Side-chain replacements in a minibinder against maleate isomerase

Target, maleate isomerase: MAEPEPDSDTDRNDRGDSGRRGRLGLIVPSSNATAEPEFRDYLPDSITVHGARMALESVTVDELDAMSDDAARAAELLGHADVDAVAYACTTGSLIHGPGFDAELEDRLERAAGVPAVATARSVVRALEALDAERIAVATPYTDELDEKEREFLDAAGFEVAALDGRGLAANAAIGELAPTDARDQVTDLIGSDIDDLDAVFVSCTNYRSLAAVEGLEADLGLPVVTSNGATLWDVCGAAGFEADGPGALFDRGRDR

Starting binder: MNIENIELLNKFSLHDDGKKRVAYSFKHKKKKIVFFALAFEDEIEIKAVDNKTQEKKSMTLPFKESESDNIDLIKELLLKVAELFD

Structure prediction before any mutation:
């Protein structure tokens, strides 16, 4: 067995004290069955994921609005596990009250957990900015009502949404049954030859199993592809000081501002 | 400073420390700046984010909760926070 790392009187490098593994907290809607496995698939064994849930069965404005109280309690409980950072893994839940609420949500979760927190809608903004994206296409599984809220959020953040397609699903369980090939097909159909000069594609929703489609889509399109879980994973790893090794061009970029 | 450049996007109720308070979402029409505001009995907490740079700025300013429908007054206060980005 390799010898211990050298003495450091000030710095913590990797796993220098007692062999403690890195820990991420992940707050998910109760009906979400995608974010936890997608995080696990792209994290090294040295980092563990610890989930907490918020009640959500339908992806509707009313149910997303009701999740706020659950999120703070979830963050507090994750703090008991001494996690290094917390991710709120719900795209529409983090943007439902409009631009700026995503940042307030991060502040509230950080206070409750005692560690840095990221919220998916804000992670997506950071990811798209890290890619220097301005003109984007968006694929969602959502209904028109939520798609319009998402468009408004992205417009306010300074992105031009050149095209948006939603699958019209309200039941989160139905969204969770979509496969990576469904995400690939939706993006391919959306992008068609009529949309020029895109900087990136965003595939929305943390319950949409789209992360596994990213590398293939990027190869086919010649464009960066960001998913909700990819942006969230990238962002929370950066917040915790961990290296992220996910798919696509995003993970070649540093998170740092 | 021009309140015409500030657009209200949402006014909603938000639970804060066990109490329901009025909150707001605004955007700047010409910059990549978004705002969140939370009204207390005698003050308003305003947080702004520049989405291009990811910089955050905040101020807590005198404000009466009875003025929660005076959107133009709130926009004037937001401009003070927006000035912190320069």
């Amino acid at each position: 067995m390799a010898e211990p790392e050298p003495d450091s009187d000030t710095d913590r490098n990797d796993r220098g004290d007692s062999g403690r593994r890195g820990r991420l907290g992940l707050i998910v809607p109760s009906s979400n069955a995608t974010a936890e496995p997608e995080f696990r698939d792209y994290l090294p064994d040295s980092i563990t994921v610890h989930g907490a849930r918020m009640a959500l069965e339908s992806v509707t404005v009313d149910e997303l609005d009701a999740m706020s109280d659950d999120a703070a309690r979830a963050a507090e409980l994750l703090g008991h596990a001494d996690v290094d950072a917390v991710a709120y893994a719900c795209t529409t839940g983090s943007l439902i009250h409009g631009p700026g609420f995503d940042a307030e949500l991060e502040d509230r979760l950080e206070r409750a957990a005692g560690v840095p927190a990221v919220a998916t809608a804000r992670s997506v903004v950071r990811a798209l900015e890290a890619l220097d994206a301005e003109r984007i296409a968006v694929a969602t599984p959502y209904t028109d009502e939520l798609d319009e809220k998402e468009r408004e959020f992205l417009d306010a953040a300074g992105f031009e949404v050149a095209a948006l397609d939603g699958r019209g699903l309200a039941a989160n369980a139905a969204i969770g049954e979509l496969a990576p090939t469904d995400a690939r097909d939706q993006v391919t159909d959306l992008i068609g030859s009529d949309i020029d000069d895109l900087d990136a594609v965003f595939v929305s929703c943390t319950n949409y199993r789209s992360l596994a489609a990213v590398e293939g889509l990027e190869a086919d399109l010649g464009l960066p592809v960001v998913t909700s879980n990819g942006a969230t994973l990238w962002d929370v790893c950066g917040a915790a000081g961990f290296e992220a090794d996910g798919p696509g061009a995003l993970f070649d970029r540093g998170r740092d501002r | 400073m021009n309140i015409e450049n500030i657009e209200l996007l949402n006014k909603f109720s938000l639970h804060d420390d066990g109490k329901k308070r009025v909150a707001y979402s605004f955007k700047h029409k010409k910059k990549k700046i978004v705002f969140f505001a939370l009204a207390f009995e005698d003050e308003i907490e305003i947080k702004a984010v520049d989405n291009k740079t990811q910089e955050k700025k905040s101020m807590t300013l005198p404000f009466k909760e009875s003025e929660s429908d005076n959107i133009d007054l709130i926009k004037e206060l937001l401009l003070k926070v927006a000035e912190l980005f320069d």

All structures here were computed rather than measured, so every effect on binding should be read as a prediction.

1. The first design made the replacement Lys56Tyr in strand 5 of the binder, where the lysine formed a salt bridge with target Asp107 and lay near the like-charged target Arg126. The predicted verdict was greatly reduced binding, and the starting binder remained the current lead. The tyrosine only grazed Asp107. The likely cost was the lost charge pair, for which a neutral ring offered little in return.

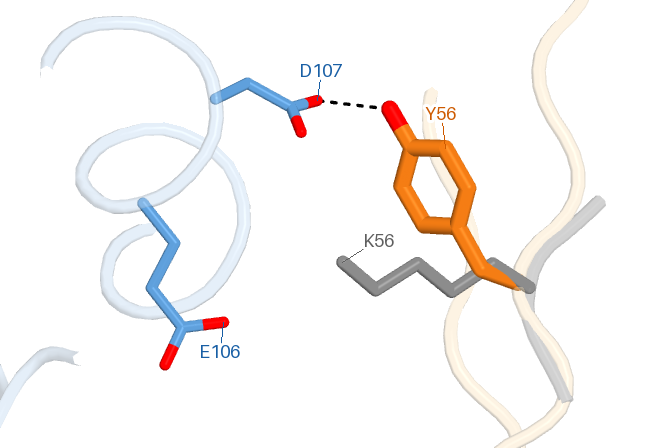
Lys56Tyr is shown with target Glu106 and Asp107, the old side chain in gray, the new one in orange and target residues in blue. These views use one predicted model apiece and draw its polar contacts as dashes; the discussion ignores those that don't recur across predictions.

2. Val34Tyr and Phe36His came together in strand 3. Val34 had rested against target Pro99 and Ala156, and Phe36 against target Gly100, Phe101 and Glu104. With both replacements, the modelled complex seemed far more loosely bound, and neither was kept. The binder could not be placed reliably, so its new contacts were unknown. Crowding by the tyrosine or poorer packing by the more polar histidine could have been responsible.

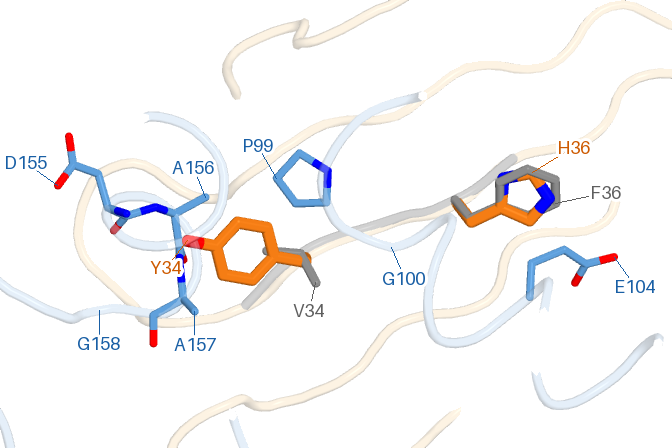
Val34Tyr and Phe36His are overlaid on the earlier design's pose, with target Pro99, Gly100, Glu104 and Asp155 through Gly158.

3. The next design paired Phe36Asn with Val49Ala. The phenylalanine had covered target Gly100, Phe101 and Glu104, while the valine, in strand 4, had touched target Arg122. The prediction was that introducing this pair would weaken binding sharply, and the current lead stood. No dependable arrangement of the complex emerged. Both replacements removed nonpolar surface, a plausible cause, but their shares of the loss could not be separated.

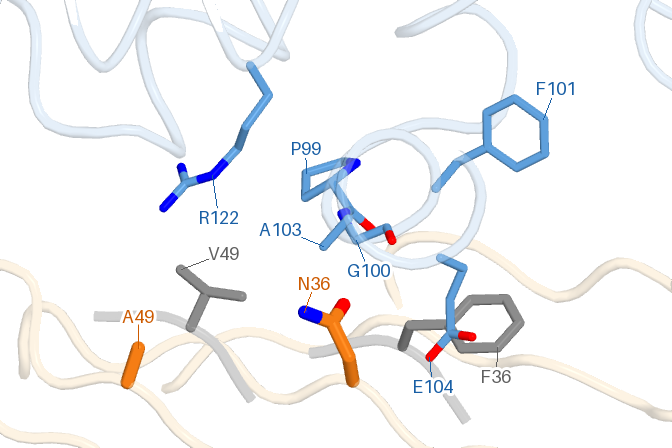
Phe36Asn and Val49Ala are shown with target Pro99, Gly100, Phe101, Ala103, Glu104 and Arg122.

4. Leu14Ile changed a strand 1 residue that lay against target Phe101 and Arg108. There was reason to expect binding to be neither appreciably stronger nor weaker, and the leucine was retained. Isoleucine still met Phe101 but no longer Arg108. Moving the branch point of a hydrophobic side chain apparently mattered little here.

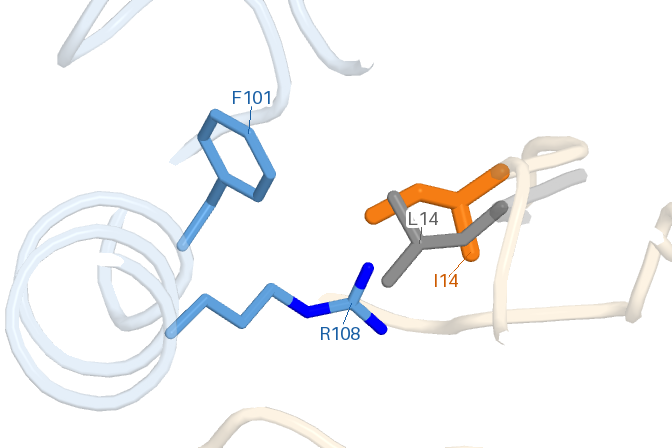
Leu14Ile is shown beside target Phe101 and Arg108.

5. Phe36Met exchanged the ring lying over target Gly100, Phe101 and Glu104 for a flexible, sulfur-containing chain. When it was applied, computed binding stayed roughly flat, so the current lead did not change. Methionine kept the contacts with Gly100 and Phe101, though not Glu104. Elsewhere, binder Asp16 gained a salt bridge with target Arg111 but came near the like charge of Glu104. A sizeable nonpolar side chain seemed sufficient at position 36, even without an aromatic ring.

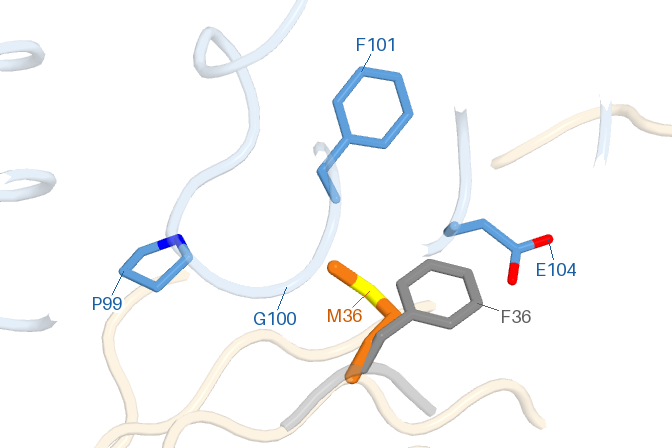
Phe36Met is shown with target Pro99, Gly100, Phe101 and Glu104.

6. Leu38Glu put an acid in strand 3, where the leucine had only brushed target Arg108. Modelled in complex with the target, this variant was seemingly no different as a binder, and it was set aside. The glutamate formed a salt bridge with Arg108 but also sat close to target Glu104. On this surface of mixed charge, attraction and repulsion may have cancelled.

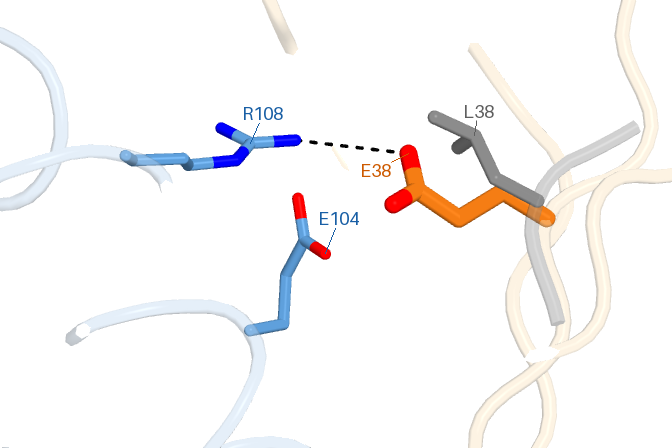
Leu38Glu is shown with target Glu104 and Arg108.

7. Ser25Phe and Lys27Trp placed two aromatic residues in strand 2. The serine had touched target Gly98 and hydrogen-bonded to the backbone of target Pro99, and the lysine had leaned on target Ala156. The computed verdict was much reduced binding, and the pair was dropped. The model gave no trustworthy placement for this binder. Large rings may not have fitted so near the target backbone, and the serine hydroxyl was gone too, but neither replacement could be blamed individually.

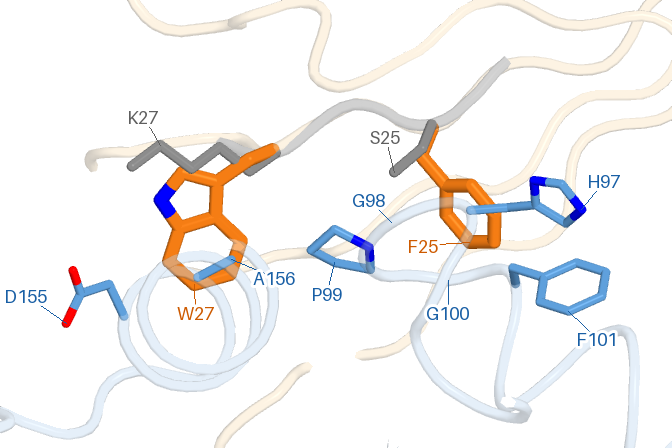
Ser25Phe and Lys27Trp are overlaid on the earlier design's pose, with target His97 through Phe101, Asp155 and Ala156.

8. Ser25Thr added a methyl group to the serine that met target Gly98 and the backbone of Pro99. With this replacement, the predicted complex seemed more tightly bound, and the design became the current lead. Threonine hydrogen-bonded to the backbone of target His97 and nestled against target Phe101. Binder Asn10 moved its hydrogen bond from the backbone of His97 to the side chain. Farther off, binder Asn51 gained a hydrogen bond to the backbone of target Ala157, while binder Gln54 lost one to target Arg122. Threonine probably helped by keeping a hydroxyl for the target's loop while adding a little nonpolar contact.

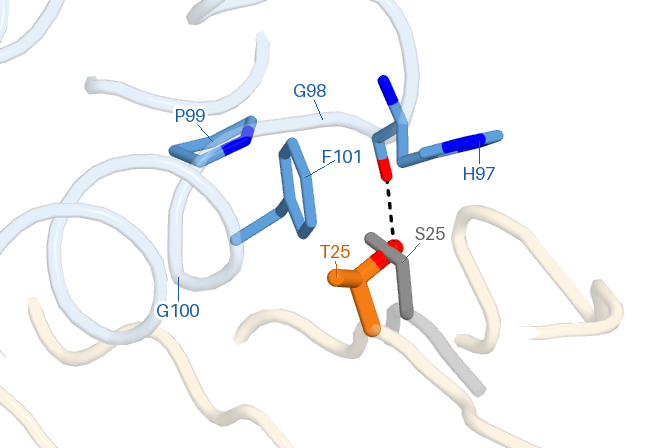
Ser25Thr is shown with target His97, Gly98, Pro99, Gly100 and Phe101.

9. With Thr25 carried forward, the next design added Leu14Met and Lys56Arg. In the current lead, Leu14 touched target Arg108, and Lys56 paired with target Asp107 near target Arg126. Binding was predicted to stay about the same when these were introduced, and neither was adopted. Methionine lay against target Phe101 instead. Arginine formed salt bridges with target Glu106 and Asp107, and both touched target Ala103 and hydrogen-bonded to its backbone, while remaining near Arg126. Keeping the positive charge probably preserved what mattered at position 56, but the added contacts brought the pair no evident benefit.

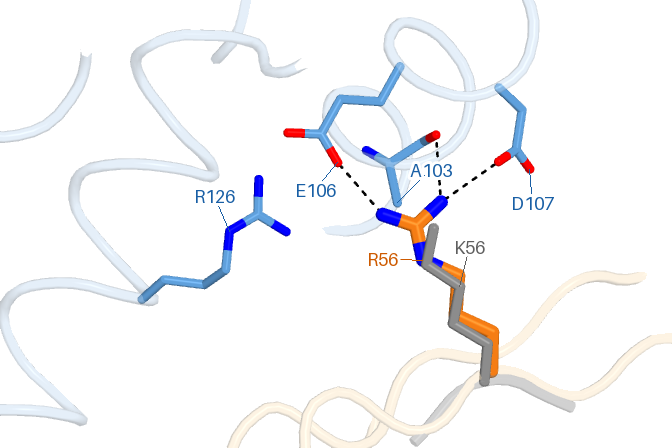
Lys56Arg is shown with target Ala103, Glu106, Asp107 and Arg126.

10. Leu9Ile altered a strand 1 residue that contacted target Pro99 and Ala156 in the current lead. When it was applied, predicted binding went down, so the leucine stayed. Isoleucine reached Ala156 but not Pro99, and a restored hydrogen bond from binder Gln54 to target Arg122 apparently did not compensate. Leucine branches farther from the backbone, which may have let it span both target residues. The same exchange had been tolerated at binder position 14, so even a conservative replacement depended on its surroundings.

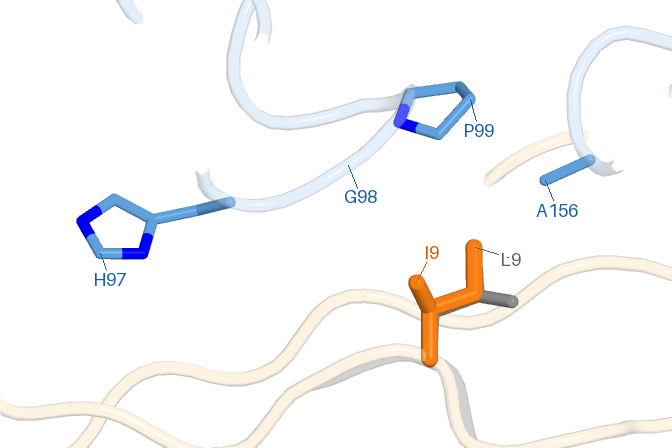
Leu9Ile is shown with target His97, Gly98, Pro99 and Ala156.

11. His15Asp in strand 1 was combined with Lys27Val in strand 2. His15 had hydrogen-bonded through its backbone to target Arg108, while Lys27 in the current lead formed a salt bridge with target Asp155 and touched target Ala156. There was reason to expect far weaker binding, and the current lead was kept. The binder's position was too uncertain to read contacts from. Valine could not have paired with Asp155, which was one plausible cause, although the new acid at position 15 may also have contributed.

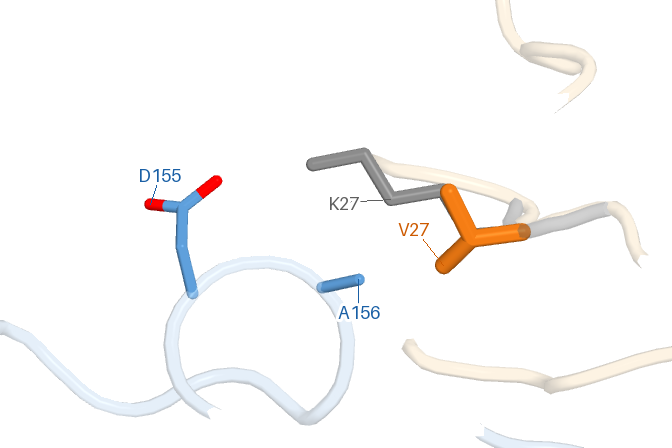
Lys27Val is overlaid on the earlier design's pose, with target Asp155 and Ala156.

12. Lys20Glu and Lys27Arg replaced two lysines in strand 2. Lys20 had made no lasting contact with the target, whereas Lys27 had engaged target Asp155 and Ala156. Modelled in complex, this variant was seemingly a stronger binder, and it became the current lead with both replacements. Arginine kept the lysine's contacts and added a hydrogen bond to the backbone of Asp155, while Glu20 found no steady partner. Arginine's guanidinium group, able to donate several hydrogen bonds at once, was the likelier source of the gain, but a longer-range charge effect from Glu20 was not excluded.

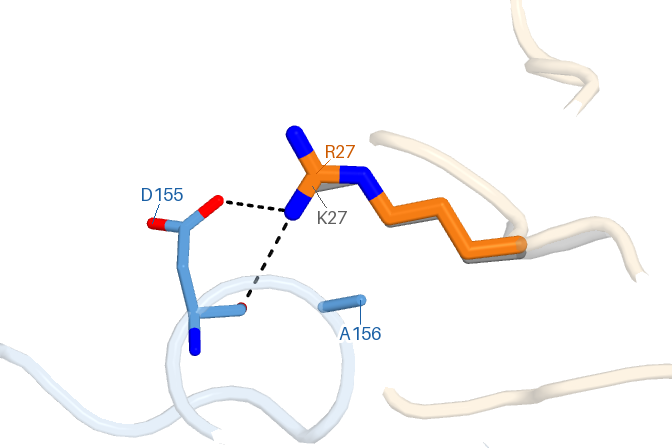
Lys27Arg is shown beside target Asp155 and Ala156.

13. Asn10Asp turned an amide into an acid in strand 1, where the asparagine hydrogen-bonded to target His97. The predicted verdict was essentially unchanged binding, and the asparagine was retained. Aspartate kept that hydrogen bond and also rested against the histidine. Both side chains are similar in size and can accept a hydrogen bond, which probably mattered more than charge.

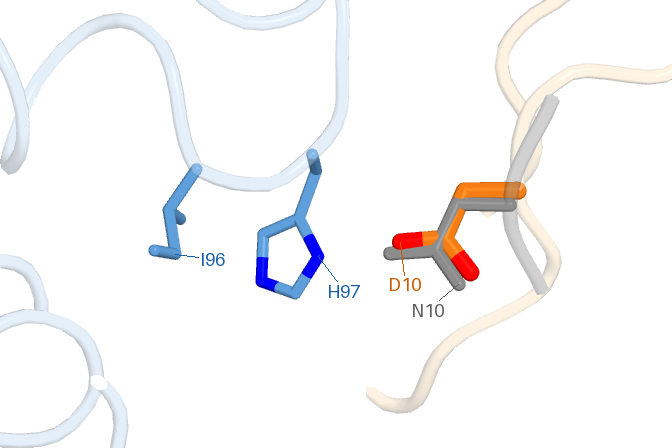
Asn10Asp is shown with target Ile96 and His97.

14. Phe36His was made alone, at the ring that still covered target Gly100, Phe101 and Glu104. With it, the computed complex seemed far more loosely bound, and the phenylalanine stayed. No reliable binding geometry was found. Since methionine had been tolerated, the likely requirement was hydrophobic bulk, which a smaller, polar ring did not supply. This replacement could have accounted for the loss in design 2, leaving the effect of Val34Tyr unknown.

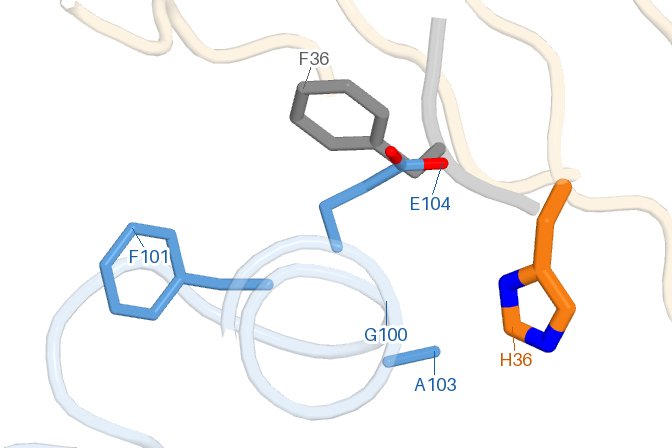
Phe36His is shown with target Gly100, Phe101, Ala103 and Glu104.

15. Asp16Leu in strand 1 was paired with Gln54Tyr in strand 5. The aspartate had lain against target Arg108 in a salt bridge, and the glutamine had touched target Arg126. Introducing the two was predicted to weaken binding greatly, and neither was kept. Leucine scarcely reached Arg108, whereas tyrosine hydrogen-bonded to the backbone of Arg126 and contacted both it and target Arg257. Binder His15 and Asn51 lost their hydrogen bonds to target Arg108 and Ala157, respectively. Binder Val34 gained contact with target Gly100, and binder Lys56 was no longer near Arg126. The loosened hold on Arg108 plausibly outweighed the gains, though neither replacement was tested alone.

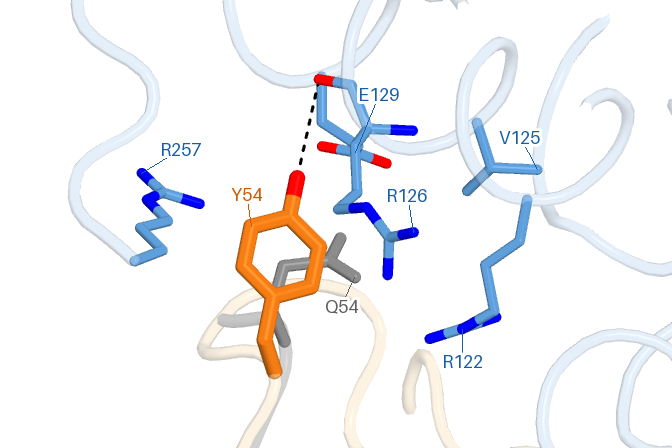
Gln54Tyr is shown with target Arg122, Val125, Arg126, Glu129 and Arg257.

The best design overall was design 12, which carried Lys20Glu, Ser25Thr and Lys27Arg and was predicted to bind far better than the starting binder.

Final binder: MNIENIELLNKFSLHDDGKERVAYTFRHKKKKIVFFALAFEDEIEIKAVDNKTQEKKSMTLPFKESESDNIDLIKELLLKVAELFD

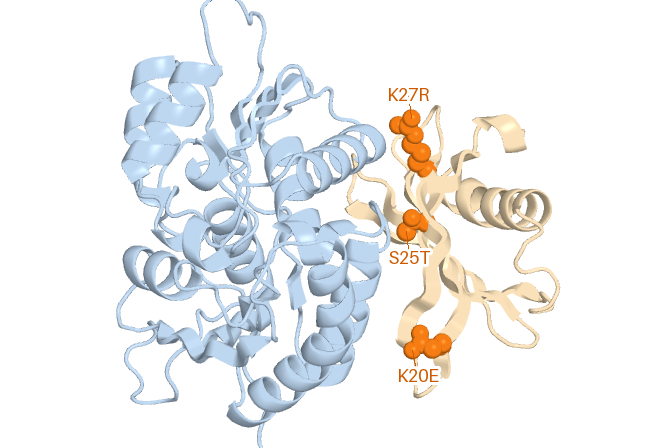
The whole final complex is shown with the target in pale blue, the binder in pale orange and the Lys20Glu, Ser25Thr and Lys27Arg side chains as orange spheres.

Against this target, the predictions favored a close, largely nonpolar fit over its His97 to Phe101 stretch. Binder position 36 called for a large hydrophobic side chain, phenylalanine or methionine, and position 9 preferred leucine to isoleucine. Position 25 did best with threonine, which offered a hydroxyl and a little packing. Position 14 accepted several hydrophobic residues, and position 10 took asparagine or aspartate.

Around that patch, the predictions favored complementary charges: arginine at binder position 27 for target Asp155 (tested only alongside Glu20), lysine or arginine at 56 for target Asp107, and probably aspartate at 16 for target Arg108. Binder Lys32, Lys47 and Lys52 also formed salt bridges but were never varied. The models argued against polar residues at 36 and, on the evidence of paired replacements, against bulky rings at 25 and 27. Above all, they discouraged trading a salt bridge for a neutral side chain, since every design that did so lost heavily in predicted binding.